User: The target is a CRISPR-associated protein from Bacillota: MFINFSNHPHALWSAEQQTAAQRYGTVVDLAFPAIDPAADEAALDSLATVYADHILHLNPDAVLCQGECTFVYRVVQRLEAAGIPTLAACSRRKSQETTYPDGSTLKRSIFAFAGFRRYGSP

The starting antibody Fv is: VH: QVQLVQSGAEVKKPGASVKVSCKASGYTFTYTLINWMRQAPGQGLEWMGWIFNQNALTTYADKFQGRVTFTLDTSISTAYMELSRLRSDDTAVYYCARSVYGDRTYIAYWGQGTLVTVSS VL: DVVMTQSPLSLPVTLGQPASISCRSSQSLLNFKGINVLHWYLQKPGQSPQLLIYLASNRASGVPDRFSGSGSGTDFTLKISRVEAEDVGVYYCMQNNYFPYTFGQGTKLEIK

Co-folded model of the target and the binder:
Amino acid sequence: MFINFSNHPHALWSAEQQTAAQRYGTVVDLAFPAIDPAADEAALDSLATVYADHILHLNPDAVLCQGECTFVYRVVQRLEAAGIPTLAACSRRKSQETTYPDGSTLKRSIFAFAGFRRYGSP
Amino acid sequence: QVQLVQSGAEVKKPGASVKVSCKASGYTFTYTLINWMRQAPGQGLEWMGWIFNQNALTTYADKFQGRVTFTLDTSISTAYMELSRLRSDDTAVYYCARSVYGDRTYIAYWGQGTLVTVSS
Amino acid sequence: DVVMTQSPLSLPVTLGQPASISCRSSQSLLNFKGINVLHWYLQKPGQSPQLLIYLASNRASGVPDRFSGSGSGTDFTLKISRVEAEDVGVYYCMQNNYFPYTFGQGTKLEIK
């Protein structure tokens, strides 16, 4: 089982990202909570405990954990301490240039999935 | 003052279902785990699972998976436990209890208990 | 499942004397922060359980200072320095470091 703990349902991922996650097993979405900017550290610790305990009970092979940094850090600490590989999606910035028939160009940045990277053991 | 008030005792036949309510008062009904435990007559305590009142995220002990359902009605600050396909060995006092949060959650406040008797 | 083993299961005590209850877990209850995820409850006759000690050694609000908890890892102790009549009941240790959460068998404390 691969748990997608992020703000983006796995159905919306690129084919590359879906394939990379499926190497771990069936992808299951877990909705990432809204993090109140006024929440103190104790509230974040409590929320991280709730989600980490829930995830650990499901006994996944890997977890994508991506969202608000201070909460993600707390969840990653708990999951990695239990030996669950916890990952972030890496992106590569690519320049895309479109030339129109009048000779004008539009240049923009796009981000393409480049792989998963493990946060690491605490 | 934190209070958890449970519904009254019930008598059921084998194969029936039971739904126990747990009404919370005296605290904000947010960021709260409501745990469910049971205690058979003359026996120890057994944890059944919890529900997170923020979003109804639910965790069941494997023994009860497929027979138990936890739900919430946040408009009246009430949690529910429904146990189906009752057997005589489900006769117990059922407790709801609120967790307190920190680096590790712990169960602090208990309801008064609800006796469920399953007999033919 | 983590097995919680209490000793003794029956504890008759003379009023005013100390009491000690042991709890052993089948796995270490230290979490990744070095915190012992072990709690003690008292169930008085005809009542629901009440929290006495959380995280091995912290007294819950309103719990008298004659109650103390100690231990680490797999071995834990609840002590009552001077037993009073209101201390009668069944004492449970409980862990929530691992799913499912598990309780000890209980220790029945009585005044002899």

Where do they meet?

Advisor: All structures and binding effects here are predictions, and none is measured. Numbering is sequential along each chain, and antibody residues are marked heavy or light.

The site is mainly helical. Heavy Y31, L33, W50, F52 and L57 cover target L47, V50, Y51 and H54, while heavy N55 and T59 hydrogen-bond to target Y51 and H54, respectively. Light F99 rests against target D53 and H57, and light F32 reaches another helix at target Q77, R78 and A81.

User: What do heavy T105F and light F99Y do together?

Advisor: Predicted binding is about unchanged. Heavy T105, in CDR-H3, only grazes target T49, whereas phenylalanine lies against target S46 and V50. In CDR-L3, either ring at light 99 meets target D53 and H57. The added packing brings no net gain, so the start remains the working design.

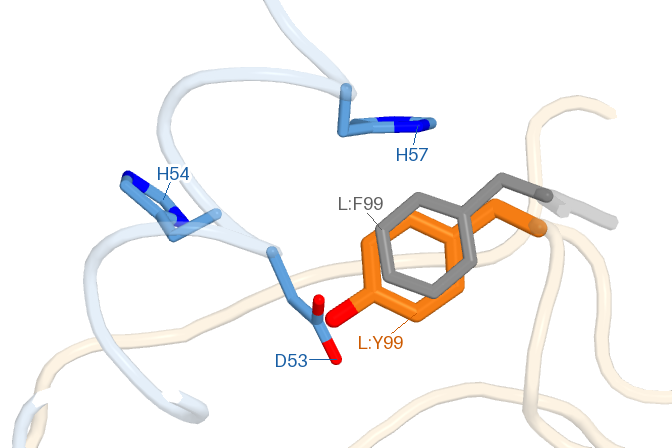
Light F99Y is shown near target D53, H54 and H57, with the old side chain gray, the new one orange and target residues blue. In every panel, a dashed line is a polar contact in that particular model; some don't hold up in repeat predictions, and the text doesn't count them.

User: What about light K33R?

Advisor: This replacement is expected to hurt greatly and is dropped. The CDR-L1 lysine sits near target R78, another positive charge, and arginine keeps that charge. The mutant has no reliable modelled placement, so contacts cannot explain the loss.

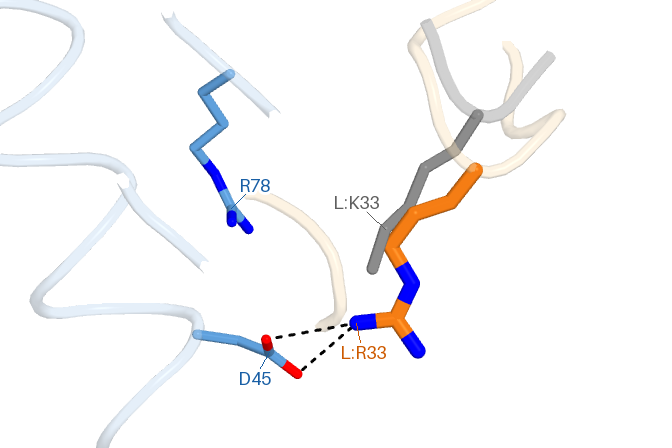
Light K33R is shown with target D45 and R78.

User: And heavy T105F combined with light K33R?

Advisor: Predicted binding is stronger, and this mutant becomes the working design. Heavy F105 presses against target T49, which threonine only brushes. Light R33 forms a salt bridge with target D45, though it stays near target R78. Since the arginine alone fares badly and the phenylalanine brings no gain alongside light F99Y, the benefit seems to depend on the combination.

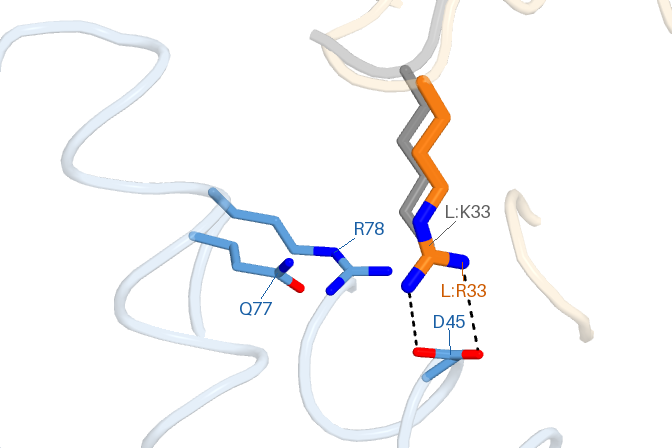
Light K33R appears beside target D45, Q77 and R78.

User: How does heavy N55D fare?

Advisor: It is expected to hurt, so asparagine stays. Heavy N55, in CDR-H2, hydrogen-bonds to target Y51, while aspartate only skims target A31 and Y51. The two are similar in size, which suggests that this spot prefers a neutral amide, able to donate a hydrogen bond, over a negative charge.

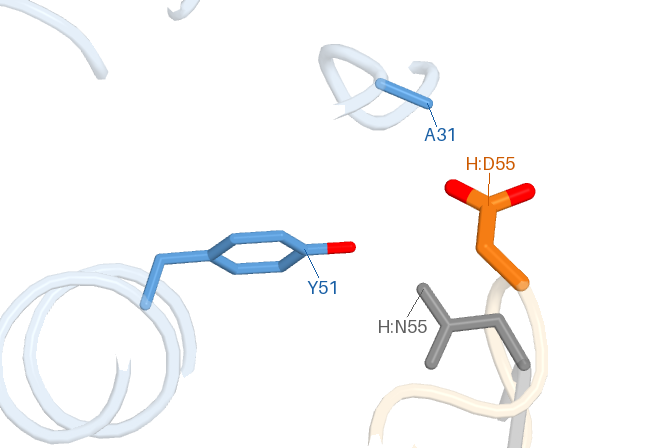
Heavy N55D is drawn with target A31 and Y51.

User: What happens next door with heavy Q54Y?

Advisor: The replacement is expected to help and joins the working design. Glutamine has no persistent contact with the target, whereas tyrosine just reaches target A34 in a loop. Elsewhere, heavy F105 gains packing against target S46. The ring's own contact is so light that the benefit may come partly from how the antibody settles.

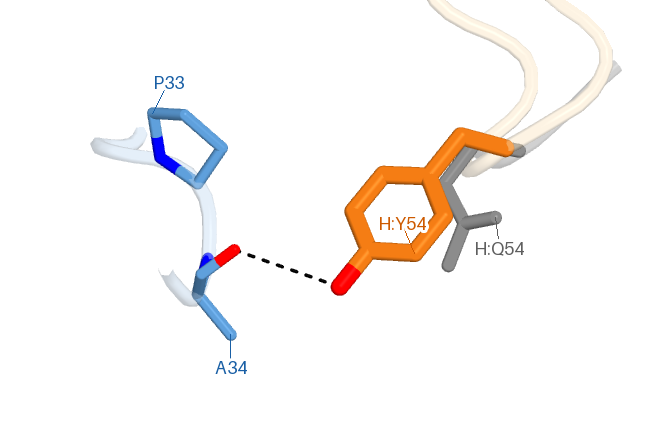
Heavy Q54Y is shown near target P33 and A34.

User: What does light F32E do?

Advisor: Predicted binding stays about level, and phenylalanine is retained. Its ring spans target Q77, R78 and A81, while glutamate keeps only A81 and forms no salt bridge with R78. The bridge from light R33 to target D45 also goes, as do backbone hydrogen bonds from heavy T58 and Y60 to target H54 and H57. The contacts do not explain why these losses cost so little.

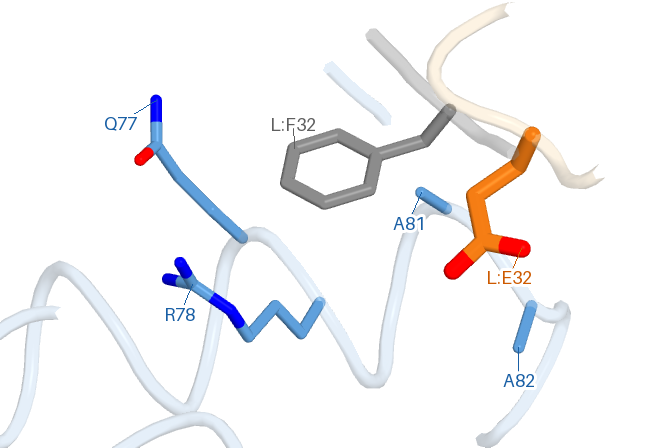
Light F32E appears with target Q77, R78 and A81.

User: And heavy R104T?

Advisor: This mutant has stronger predicted binding and becomes the working design. The CDR-H3 arginine forms a salt bridge with target D53, whereas threonine merely brushes target T49, so the contacts alone do not account for the gain. One possibility is that immobilizing a long, charged side chain and stripping away its water costs more than the bridge returns.

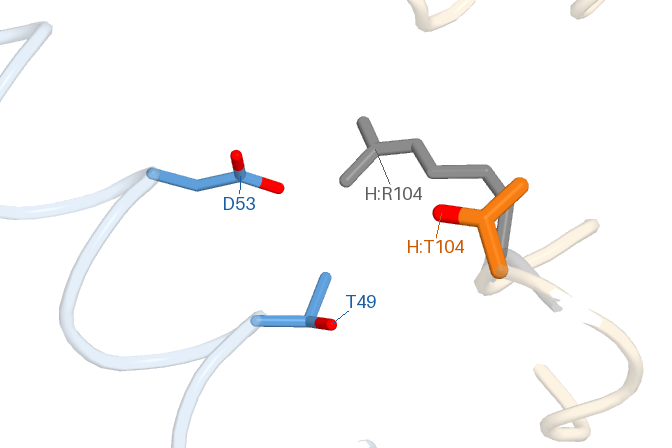
Heavy R104T is drawn beside target T49 and D53.

User: What follows from heavy Y101F?

Advisor: Predicted binding is weaker, so the working design keeps tyrosine. This CDR-H3 residue lies against target D45, S46 and T49; without its hydroxyl, the ring meets S46 and V50. Heavy F105 loses those same two residues and picks up target D53, while heavy W50 gains a hydrogen bond to target D53 and packing against H54. The hydroxyl may hold the ring toward the polar residues, leaving room for heavy F105.

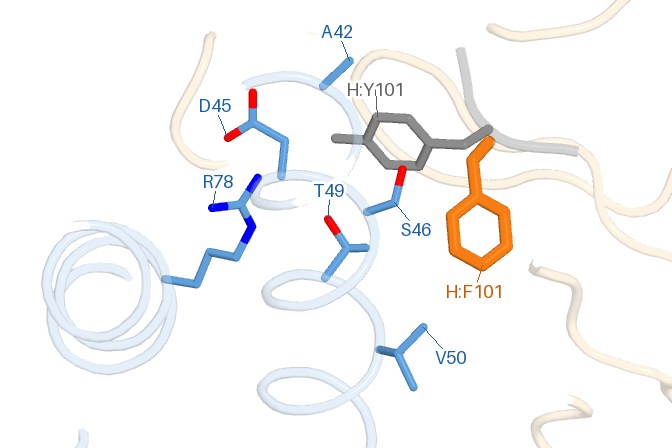
Heavy Y101F is shown with target D45, S46, T49 and V50.

User: How about heavy N55W?

Advisor: It is expected to hurt badly and is not kept. Tryptophan trades the hydrogen bond to target Y51 for packing against target P33 and A34, and heavy Y31 loses touch with target A43. Together with the aspartate mutant, this points to a need for a small, neutral hydrogen-bonding partner for target Y51.

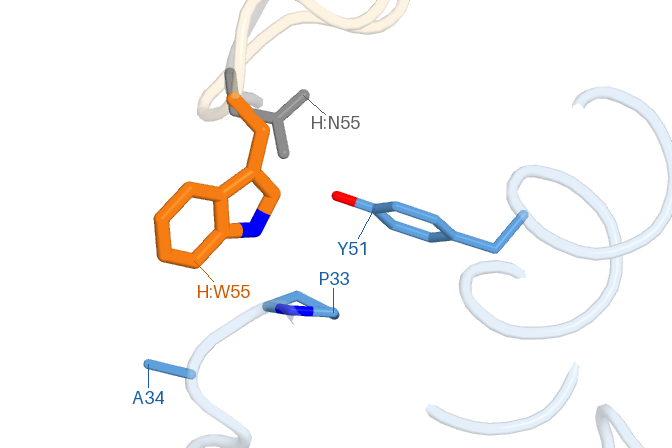
Heavy N55W appears near target P33, A34 and Y51.

User: What is the effect of heavy Y31D?

Advisor: Predicted binding is much weaker, and tyrosine stays. From CDR-H1, its ring covers target A43 and L47. Aspartate makes no lasting contact, and a new contact between light F32 and target Q77 does not compensate. A short, charged side chain is probably a poor match for this nonpolar patch.

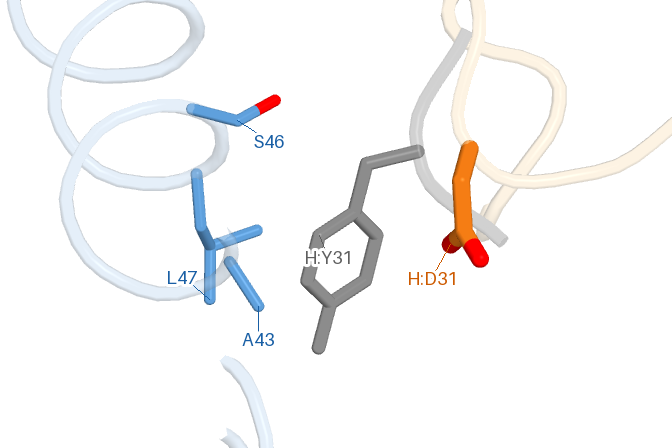
Heavy Y31D is drawn with target A43, S46 and L47.

User: And heavy W50A with light F99T?

Advisor: The pair is expected to make little difference, so neither is carried forward. Alanine gives up the contact of heavy W50 with target V50. Threonine at light 99 loses target D53 but still lies against H57 and adds a hydrogen bond to it. Heavy Y54 also gains packing against target L47 and a hydrogen bond to the backbone of target A34. Gains may offset losses, though neither replacement is seen alone.

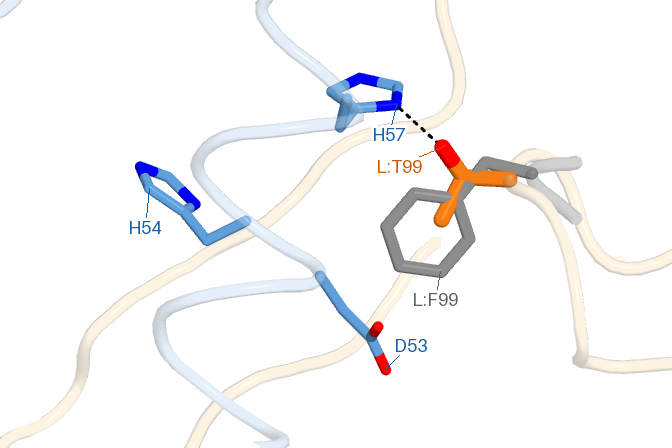
Light F99T is shown beside target D53, H54 and H57.

User: What does heavy L57F change?

Advisor: Predicted binding is much the same, and leucine remains. In CDR-H2 it touches target Y51 and H54, and the larger ring adds L30 and V50. Heavy Y54 gains target L47 and a hydrogen bond to the A34 backbone, and light F32 gains target Q77. However, heavy L33 loses target V50, and heavy T58 loses its backbone hydrogen bond to target H54. The extra bulk seems mainly to redistribute contacts.

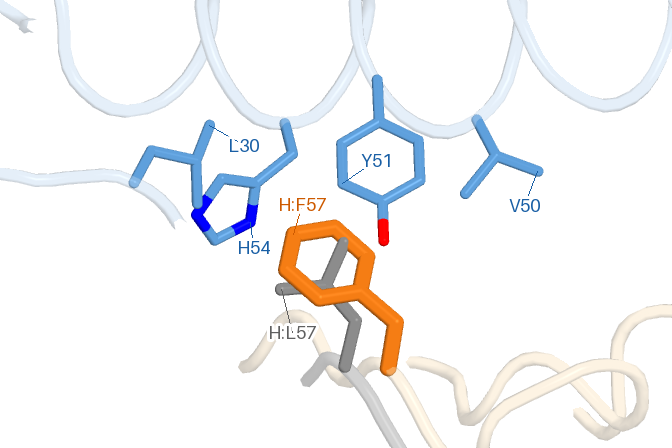
Heavy L57F appears with target L30, V50, Y51 and H54.

User: What about heavy L33F?

Advisor: Far weaker binding is predicted, so it is set aside. The CDR-H1 leucine sits against target V50. A rigid ring may be too large there, but the mutant's position on the target is too uncertain to confirm that.

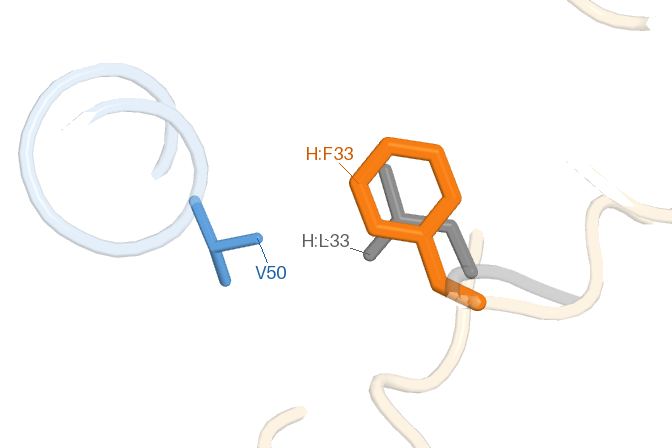
Heavy L33F is drawn next to target V50.

User: How do heavy F52W and light F32Y fare together?

Advisor: They are expected to hurt greatly, and the working design stands. Tryptophan at heavy 52 keeps target L47 and V50 and adds Y51. Tyrosine at light 32 keeps target R78 and A81, adds Q77 and hydrogen-bonds to R78. Meanwhile, light R33 loses its salt bridge with target D45, but light F32E loses that too at little cost. Crowding is possible, though the contacts give no clear cause and neither replacement can be blamed alone.

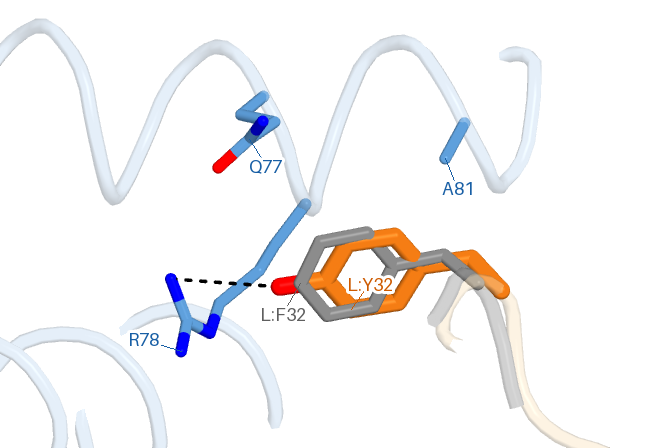
Light F32Y is shown with target Q77, R78 and A81.

User: Which design is best overall?

Advisor: The one carrying heavy Q54Y, R104T and T105F with light K33R. Its predicted binding is much stronger than that of the start, and its interface is modelled with confidence.

Its sequence is: VH: QVQLVQSGAEVKKPGASVKVSCKASGYTFTYTLINWMRQAPGQGLEWMGWIFNYNALTTYADKFQGRVTFTLDTSISTAYMELSRLRSDDTAVYYCARSVYGDTFYIAYWGQGTLVTVSS VL: DVVMTQSPLSLPVTLGQPASISCRSSQSLLNFRGINVLHWYLQKPGQSPQLLIYLASNRASGVPDRFSGSGSGTDFTLKISRVEAEDVGVYYCMQNNYFPYTFGQGTKLEIK

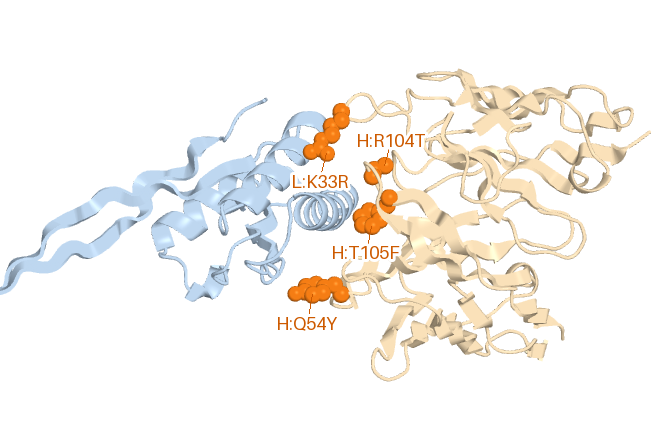
The whole final complex is shown with the target pale blue, the antibody pale orange and side chains that differ from the start as orange spheres.

User: What does this target want from a binder?

Advisor: The predictions favor nonpolar cover over target A43, L47 and V50, supplied by rings at heavy 31 and 52 and leucine at heavy 33. They favor asparagine at heavy 55 for target Y51, with tyrosine beside it at heavy 54. Along target D45 to V50, they prefer tyrosine at heavy 101, threonine over arginine at heavy 104, and heavy F105 paired with light R33. Heavy T58, T59 and Y60 supply hydrogen bonds to target H54 and H57, though no mutant tests those positions.

Heavy 57, light 32 and the pair of heavy 50 and light 99 tolerate some change without predicted gain. The predictions argue against aspartate at heavy 31 or 55, large rings at heavy 33 or 55, removing the heavy Y101 hydroxyl, light K33R alone, and heavy F52W combined with light F32Y.